The target was a protein adenylyltransferase from Methanomicrobiales: MPGLIARPRRKSPVIKKLEAAAPAIRSTFGVTRIGIFGSFARGEETKKSDVDVVVDFAEGHATLKNFVALAERLEALFMRNVDLITVEGIDKYIRPRIEAEVIWIEG

The starting binder was a nanobody (VHH): EVQLVESGGRLVRTGGSLRLSCAASGSTSSIDQVGWFRQAPGKEREVVALIQLADGSTWHADFVKGRFTISRDNAKNTVYLQMNSLKPEDTAVYYCAALSFRESKLYWGQGTQVTVSS

The predicted pose of the binder on its target:
Amino acid sequence: MPGLIARPRRKSPVIKKLEAAAPAIRSTFGVTRIGIFGSFARGEETKKSDVDVVVDFAEGHATLKNFVALAERLEALFMRNVDLITVEGIDKYIRPRIEAEVIWIEG
Amino acid sequence: EVQLVESGGRLVRTGGSLRLSCAASGSTSSIDQVGWFRQAPGKEREVVALIQLADGSTWHADFVKGRFTISRDNAKNTVYLQMNSLKPEDTAVYYCAALSFRESKLYWGQGTQVTVSS
């Protein structure tokens, strides 16, 4: 059920920036899915928070080159440090928590 | 945790050769790929060469193909970049990077300066 008694939530600028950049990111790096999790997904970020990003690459695109280039692109986009992980790299014990909170970007 | 330490960067004349080393220490068994990147003043960092540790396959950027060769010595946990026919435009800080897909961890060394003079 949607929240009945919650103050309005604002979409983080980080999420808006990623939505705008997602089409270019998908085509440039062979990304099939990209999402935000962690403090930015929960609305608990601080001025010093890193951005937690999860990604899936298309077959043949999960490479050191693409991983580094994508992380650098995201850090430039957000003007913040980025913790980039792949879906396959999620620890199995925390996977349900991440999957429950992740905000997947449609754009 | 993995630590990477680059070495071997120095001043060399055009046409010369250099070998860079990237020594890995710590829990290195999880590393899947290693690569060399470089960044010249005022330019974006760029990938130079990559090696897949499972099968030893390599990739080299077109701007260094035929001149640079990435290789490894598993017994020493060390990856090398052999640089031949050096040009002034190869002047940069060279960085070693390692990626573990299982851990989703990217490790960087501190960099080693290569300067190629006329």
């Amino acid at each position: 059920m949607p929240g009945l008694i919650a103050r309005p939530r604002r979409k983080s600028p980080v999420i808006k920036k990623l939505e705008a950049a997602a089409p270019a990111i998908r085509s440039t790096f062979g990304v099939t899915r990209i999402g935000i999790f962690g403090s930015f997904a929960r609305g608990e970020e601080t001025k010093k928070s890193d951005v937690d990003v999860v990604v899936d690459f298309a077959e043949g695109h999960a490479t050191l080159k693409n991983f580094v280039a994508l992380a650098e692109r995201l850090e430039a986009l957000f003007m913040r440090n980025v913790d980039l992980i792949t879906v396959e790299g999620i620890d199995k014990y925390i996977r349900p928590r991440i999957e429950a909170e992740v905000i997947w970007i449609e754009g | 945790e993995v630590q990477l330490v680059e070495s071997g960067g120095r001043l060399v004349r055009t046409g010369g050769s250099l070998r860079l080393s990237c020594a890995a220490s710590g829990s290195t068994s999880s590393i899947d790929q290693v690569g060399w990147f470089r960044q010249a003043p005022g330019k974006e960092r760029e990938v130079v060469a990559l090696i897949q540790l499972a099968d030893g396959s390599t990739w080299h950027a077109d701007f260094v193909k035929g001149r640079f060769t990435i290789s490894r010595d598993n017994a020493k946990n060390t990856v090398y970049l052999q640089m031949n026919s050096l040009k002034p435009e190869d002047t940069a800080v060279y960085y070693c990077a390692a990626l573990s897909f299982r851990e989703s961890k990217l490790y960087w060394g501190q960099g080693t300066q290569v300067t190629v003079s006329s």

The site comprised a helical face of the target (Leu64, Lys65, Phe67, Val68, Glu72), the preceding loop (Ala62, Thr63), and a strand (Leu84 to Thr86) leading to Glu88 and Gly89. At the start, binder Gln33, Phe37, Leu50 and Leu99 surrounded target Leu64, and binder Arg45 formed a salt bridge with target Glu72. Numbering is sequential along each chain and follows no antibody scheme.

All structures and outcomes here were predicted by computation, and none was measured. Each round changed the parent, meaning the best design up to that point.

## Round 1

The model said that p.Leu50Arg with p.Ala97Ser greatly weakened the interface. In the parent, binder Leu50 in CDR2 rested against target Leu64, which binder Ala97 only grazed. The variant could not be placed reliably, leaving no new contacts to read. Arginine may have been repelled by target Lys65, but the changes were not tested separately.

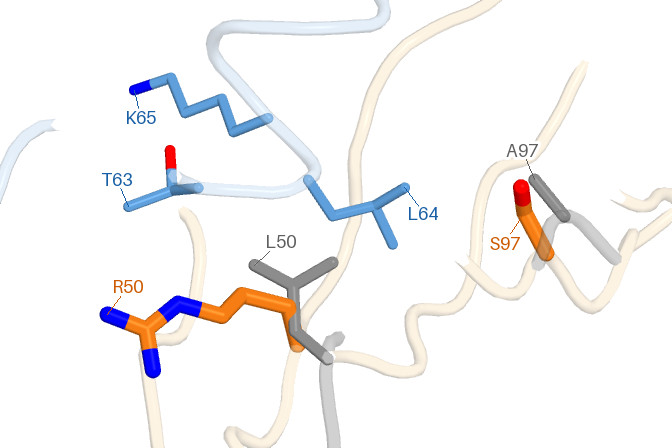
The changes p.Leu50Arg and p.Ala97Ser beside target Thr63, Leu64 and Lys65, with old side chains gray, new ones orange and target residues blue. Each close-up shows one of several predicted models, with close polar atoms joined by dashes; only those that persist from model to model count as bonds in the text.

## Round 2

Predicted binding was examined for p.Gly35Val with p.Leu50Asn, and the result was a large loss relative to the parent. Again no dependable pose emerged. Binder Gly35 in CDR1 had just reached target Leu64, so valine might have crowded that leucine while asparagine withdrew a nonpolar contact from it. The starting design remained the parent.

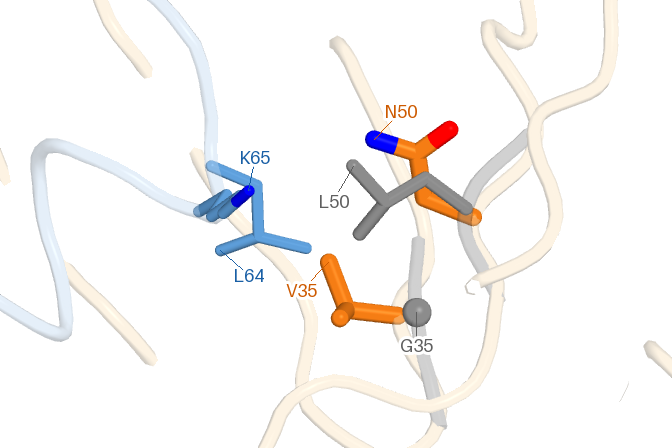
The p.Gly35Val and p.Leu50Asn variant laid onto the parent's pose, with target Leu64 and Lys65.

## Round 3

With p.Phe101Leu, predicted binding improved over the parent. In CDR3, Phe101 had lain against target Ala62 and Thr63. Leucine kept the Ala62 contact, and binder Leu99 took up Thr63. The smaller side chain may have let CDR3 settle more comfortably against the target loop. The change was carried forward.

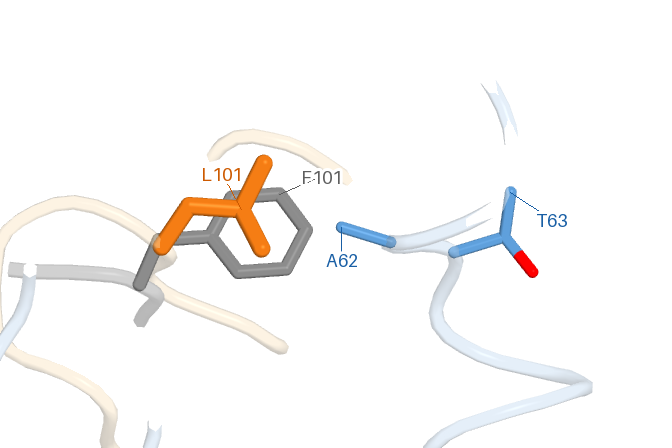
The p.Phe101Leu change beside target Ala62 and Thr63.

## Round 4

Versus the parent, p.Leu101Ile with p.Arg102Asn was predicted to bind worse. Binder Leu101 had sat against target Ala62, whereas isoleucine only skimmed Ala62, Thr86, Glu88 and Gly89. Binder position 102 stayed at the fringe of Glu88 and Gly89. Branching near the backbone may have spoiled the fit, or removing a positive charge near Glu88 may have mattered.

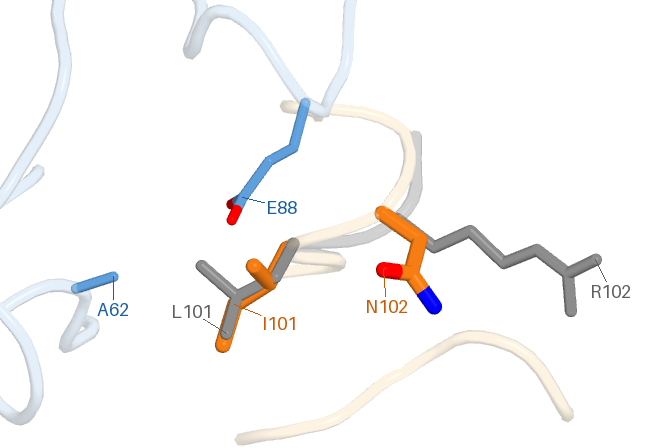
The changes p.Leu101Ile and p.Arg102Asn with target Ala62 and Glu88.

## Round 5

The model said that p.Leu106Val strengthened the interface. Leu106 in CDR3 had contacted target Phe67 and Val68. Valine kept both and added Leu64, although binder Ser104 lost a contact with target Gly89. The shorter side chain apparently nested better in this hydrophobic patch, and the variant became the parent.

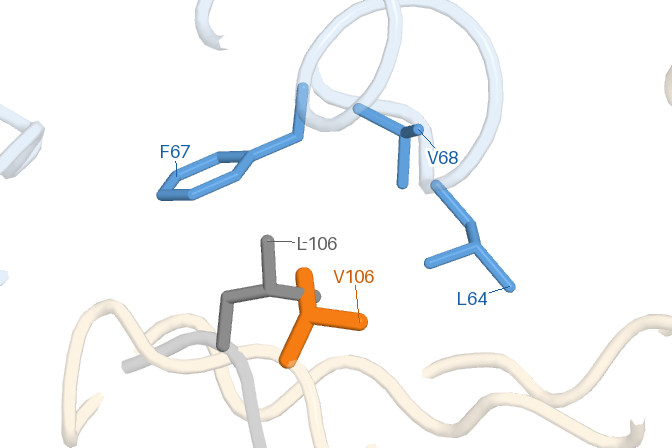
The p.Leu106Val change with target Leu64, Phe67 and Val68.

## Round 6

Predicted binding was examined for p.Val34Met, and the result was near parity with the parent. Both side chains left this CDR1 residue in only marginal contact with target Leu64, suggesting that methionine's extra length offered the interface little. The change was not kept.

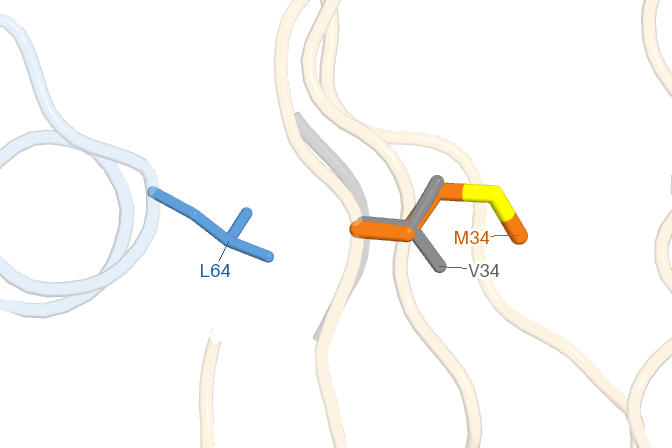
The p.Val34Met change near target Leu64.

## Round 7

With p.Val106Glu, predicted binding deteriorated sharply. Of the binder valine's contacts with target Leu64, Phe67 and Val68, glutamate retained only Phe67. A carboxylate is costly to remove from water, and this nonpolar patch probably offered nothing in return. Val106 stayed.

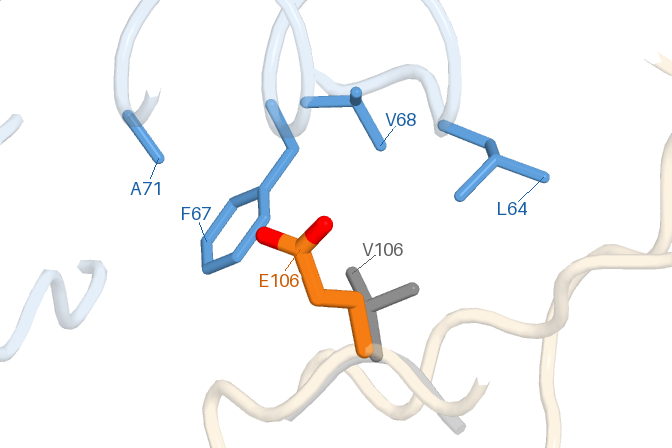
The p.Val106Glu change with target Leu64, Phe67, Val68 and Ala71.

## Round 8

Versus the parent, p.Gln33Asp was predicted to bind far worse. Gln33 in CDR1 had leaned on target Thr63 and Leu64 and hydrogen-bonded to the Leu64 backbone. The variant took a different pose, with Asp33 forming a salt bridge to target Arg97. Shorter and charged, aspartate probably could not replace the glutamine as an anchor, and the new ion pair did not compensate.

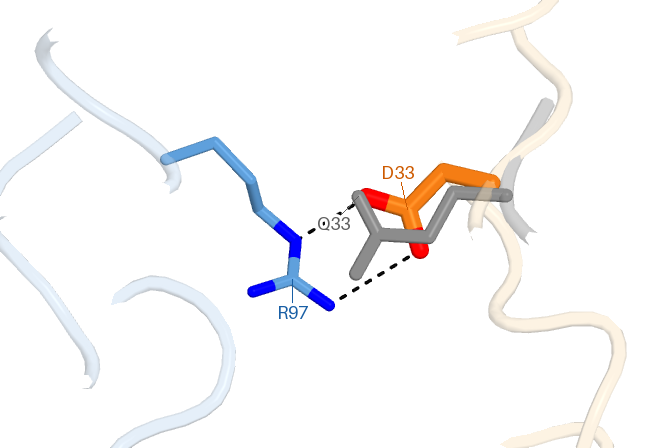
The p.Gln33Asp change near target Arg97, with the old binder laid onto the new pose.

## Round 9

The model said that p.Gly35Ala greatly weakened the interface. Alanine pressed against target Leu64, which glycine had hardly reached. Binder Gln33 gained a hydrogen bond to the backbone of target Ala62, while binder Leu99 lost target Thr63. These contacts did not explain so large a loss. Possibly even a methyl group crowded Leu64, which would also fit the valine result in round 2.

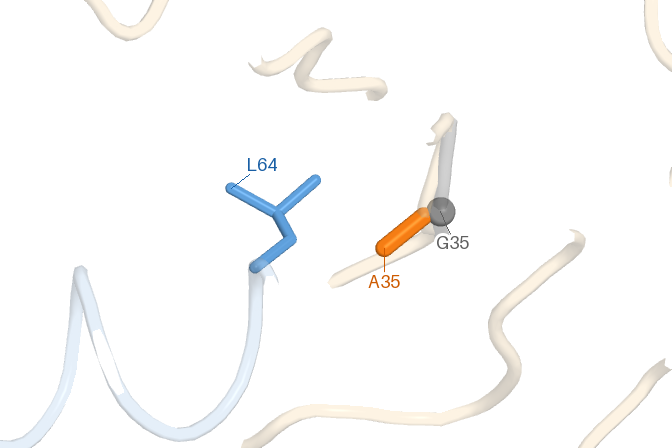
The p.Gly35Ala change beside target Leu64.

## Round 10

Predicted binding was examined for p.Leu50Asp with p.Ser104Gly, and the result was a large gain over the parent. Binder position 50 traded its contact with target Leu64 for a salt bridge to Lys65. Binder Trp59 also came to rest on that lysine, while binder Ala97 drew back from Leu64.

In CDR3, Ser104 had touched target Ile85 and hydrogen-bonded to the Thr86 backbone. Glycine gave up Ile85 and bonded to Thr86 backbone to backbone. Charge pairing, a closer approach to the strand, or both could have produced the gain. The changes were carried forward together.

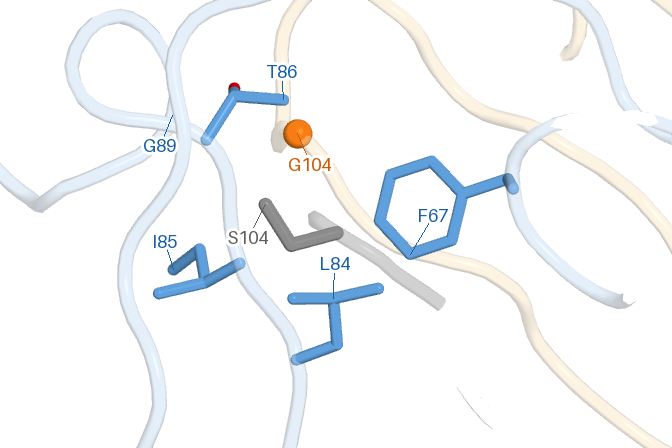
The p.Ser104Gly change with target Phe67, Leu84, Ile85, Thr86 and Gly89.

## Round 11

With p.Glu103Leu, predicted binding held about steady. Glutamate and leucine alike merely brushed target Ile85 and Gly89. Such different side chains behaving similarly suggested that this CDR3 position contributed little directly, and the parent was retained.

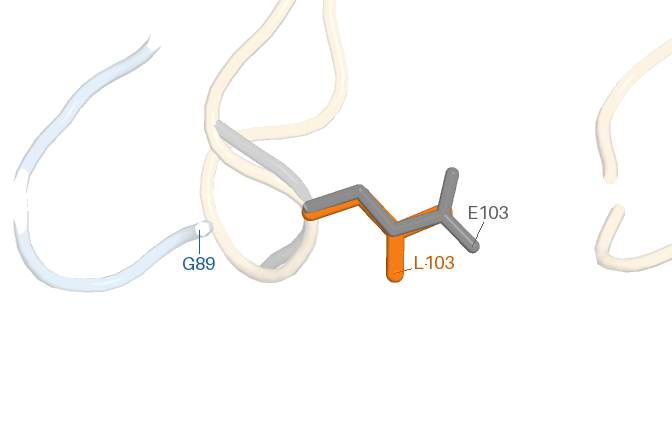
The p.Glu103Leu change near target Gly89.

## Round 12

Versus the parent, p.Leu101Phe with p.Lys105Val was predicted to bind far worse. The restored phenylalanine only grazed target Ala62 and Thr86, loosening leucine's hold on Ala62. Binder Lys105 had skirted target Phe67 and Leu84, whereas valine settled on Ile85.

Elsewhere, target Leu64 gained a contact with binder Ala97 but lost its packing with binder Gln33, and target Lys65 lost both binder Asp50 and Trp59. The pair seemed to disturb the interface well beyond CDR3. Round 3 made phenylalanine a suspect, but valine's share was unknown.

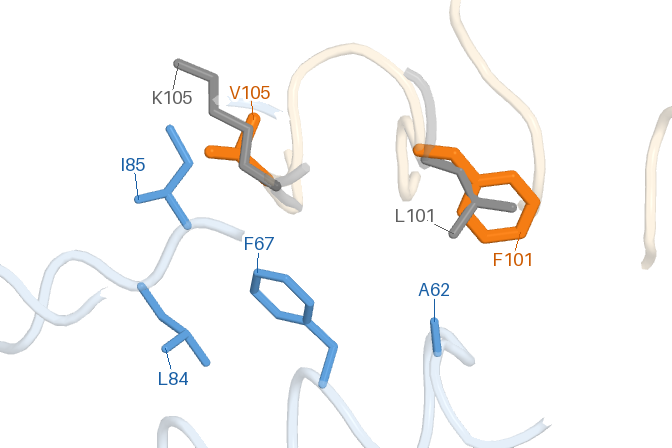
The changes p.Leu101Phe and p.Lys105Val with target Ala62, Phe67, Leu84 and Ile85.

## Round 13

The model said that p.Val106Leu weakened the interface. Leucine still met target Phe67 and Val68 but lacked valine's contact with Leu64. This mirrored round 5 and showed that the preference for valine persisted with binder Asp50 and Gly104 in place.

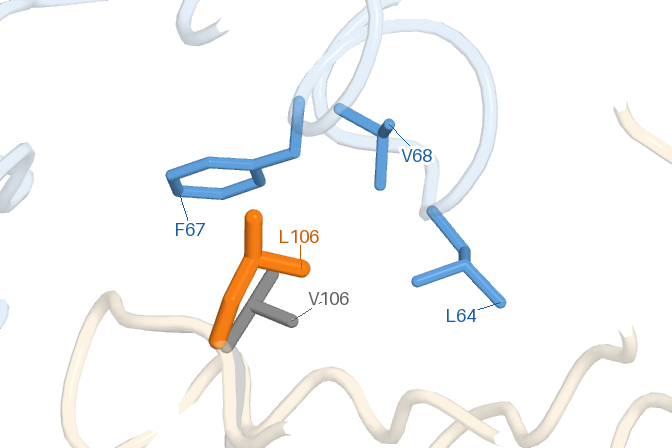
The p.Val106Leu change with target Leu64, Phe67 and Val68.

## Round 14

Predicted binding was examined for p.Trp59Tyr with p.Leu99Tyr, and the result was rough parity with the parent. Binder Tyr99 kept leucine's contacts with target Thr63, Leu64 and Phe67 and added Ala62. Binder Tyr59 scarcely reached target Lys65, where tryptophan had rested, and the salt bridge from binder Asp50 disappeared. A gain at the loop may have offset losses at the lysine. Neither change was kept.

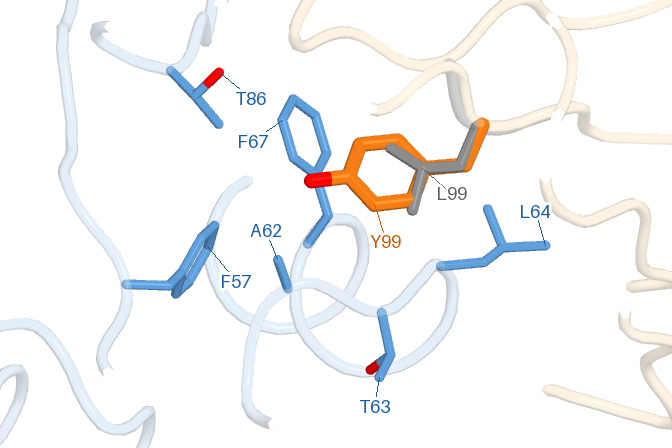
The p.Leu99Tyr change with target Phe57, Ala62, Thr63, Leu64, Phe67 and Thr86.

## Round 15

With p.Leu99Gln, predicted binding deteriorated versus the parent. Glutamine stayed against target Thr63 and Leu64 and hydrogen-bonded to the Ala62 and Leu64 backbones, but it let go of Phe67. Binder Asp50 and Trp59 also lost target Lys65, and binder Val106 lost target Val68. The added hydrogen bonds apparently could not repay the missing nonpolar contacts and salt bridge.

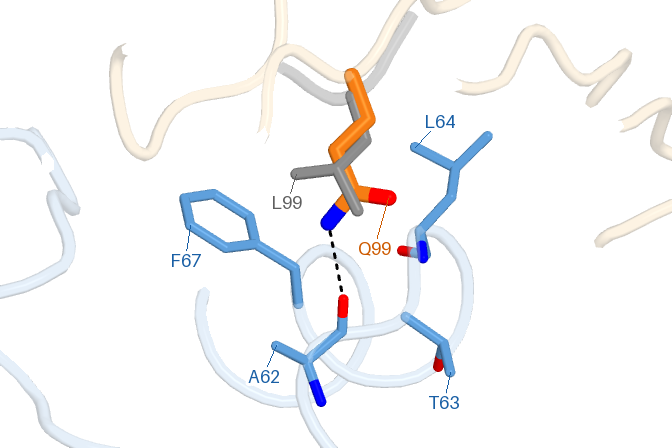
The p.Leu99Gln change with target Ala62, Thr63, Leu64 and Phe67.

## Round 16

Versus the parent, p.Val34Leu with p.Leu99Ile was predicted to bind worse. Binder position 34 remained at the edge of target Leu64, and Ile99 met target Thr63, Leu64 and Phe67 as leucine had. Further off, binder Ala97 gained contact with Leu64, and binder Asp50 lost its bridge to target Lys65. A small shift in seating was plausible, though it could not be assigned to either change.

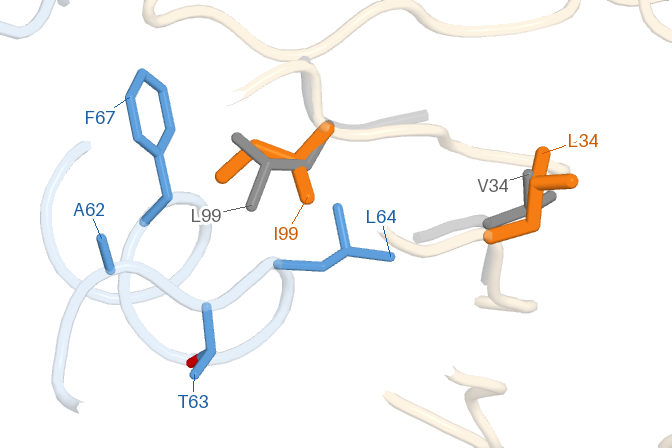
The changes p.Val34Leu and p.Leu99Ile with target Ala62, Thr63, Leu64 and Phe67.

## Final design

The best design overall came from round 10: EVQLVESGGRLVRTGGSLRLSCAASGSTSSIDQVGWFRQAPGKEREVVADIQLADGSTWHADFVKGRFTISRDNAKNTVYLQMNSLKPEDTAVYYCAALSLREGKVYWGQGTQVTVSS

It carried p.Leu50Asp, p.Phe101Leu, p.Ser104Gly and p.Leu106Val. Its interface was modelled with confidence, and it was predicted to bind far better than the start.

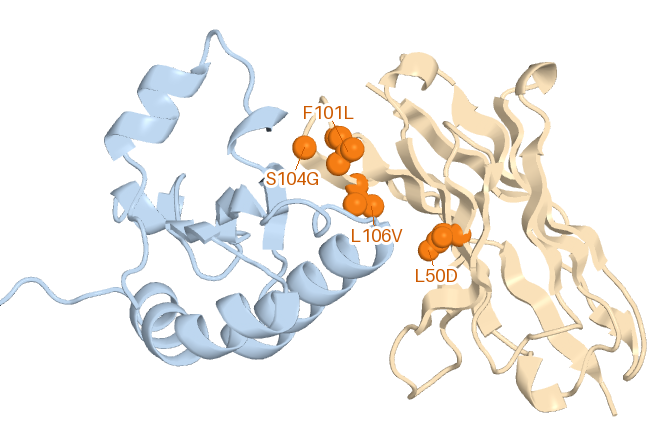
The whole final complex, with the target pale blue, the binder pale orange and side chains that differ from the start as orange spheres.

## What the target wanted

The predictions favored a close-fitting nonpolar cover over target Leu64, Phe67 and Val68, supplied by binder Leu99 and Val106 together with framework Phe37 and Trp108, which were never varied. Shape mattered as well as hydrophobicity: valine outranked leucine at binder position 106, and leucine outranked phenylalanine at 101, beside target Ala62. At binder position 99, leucine did better than glutamine, and tyrosine was tolerated within a pair.

Around that core, the favored design held the target backbone through binder Gln33 at Leu64 and binder Gly104 at Thr86. It met target Lys65 with an acid, binder Asp50, flanked by nonpolar Val47 and Trp59. The evidence for Asp50 and Gly104 applied only to the pair.

The predictions argued against adding a side chain at binder Gly35, placing an acid at binder positions 33 or 106, and trading nonpolar contact for hydrogen bonds at 99. Arginine and asparagine at binder position 50 also looked best avoided, although each was seen only alongside another change.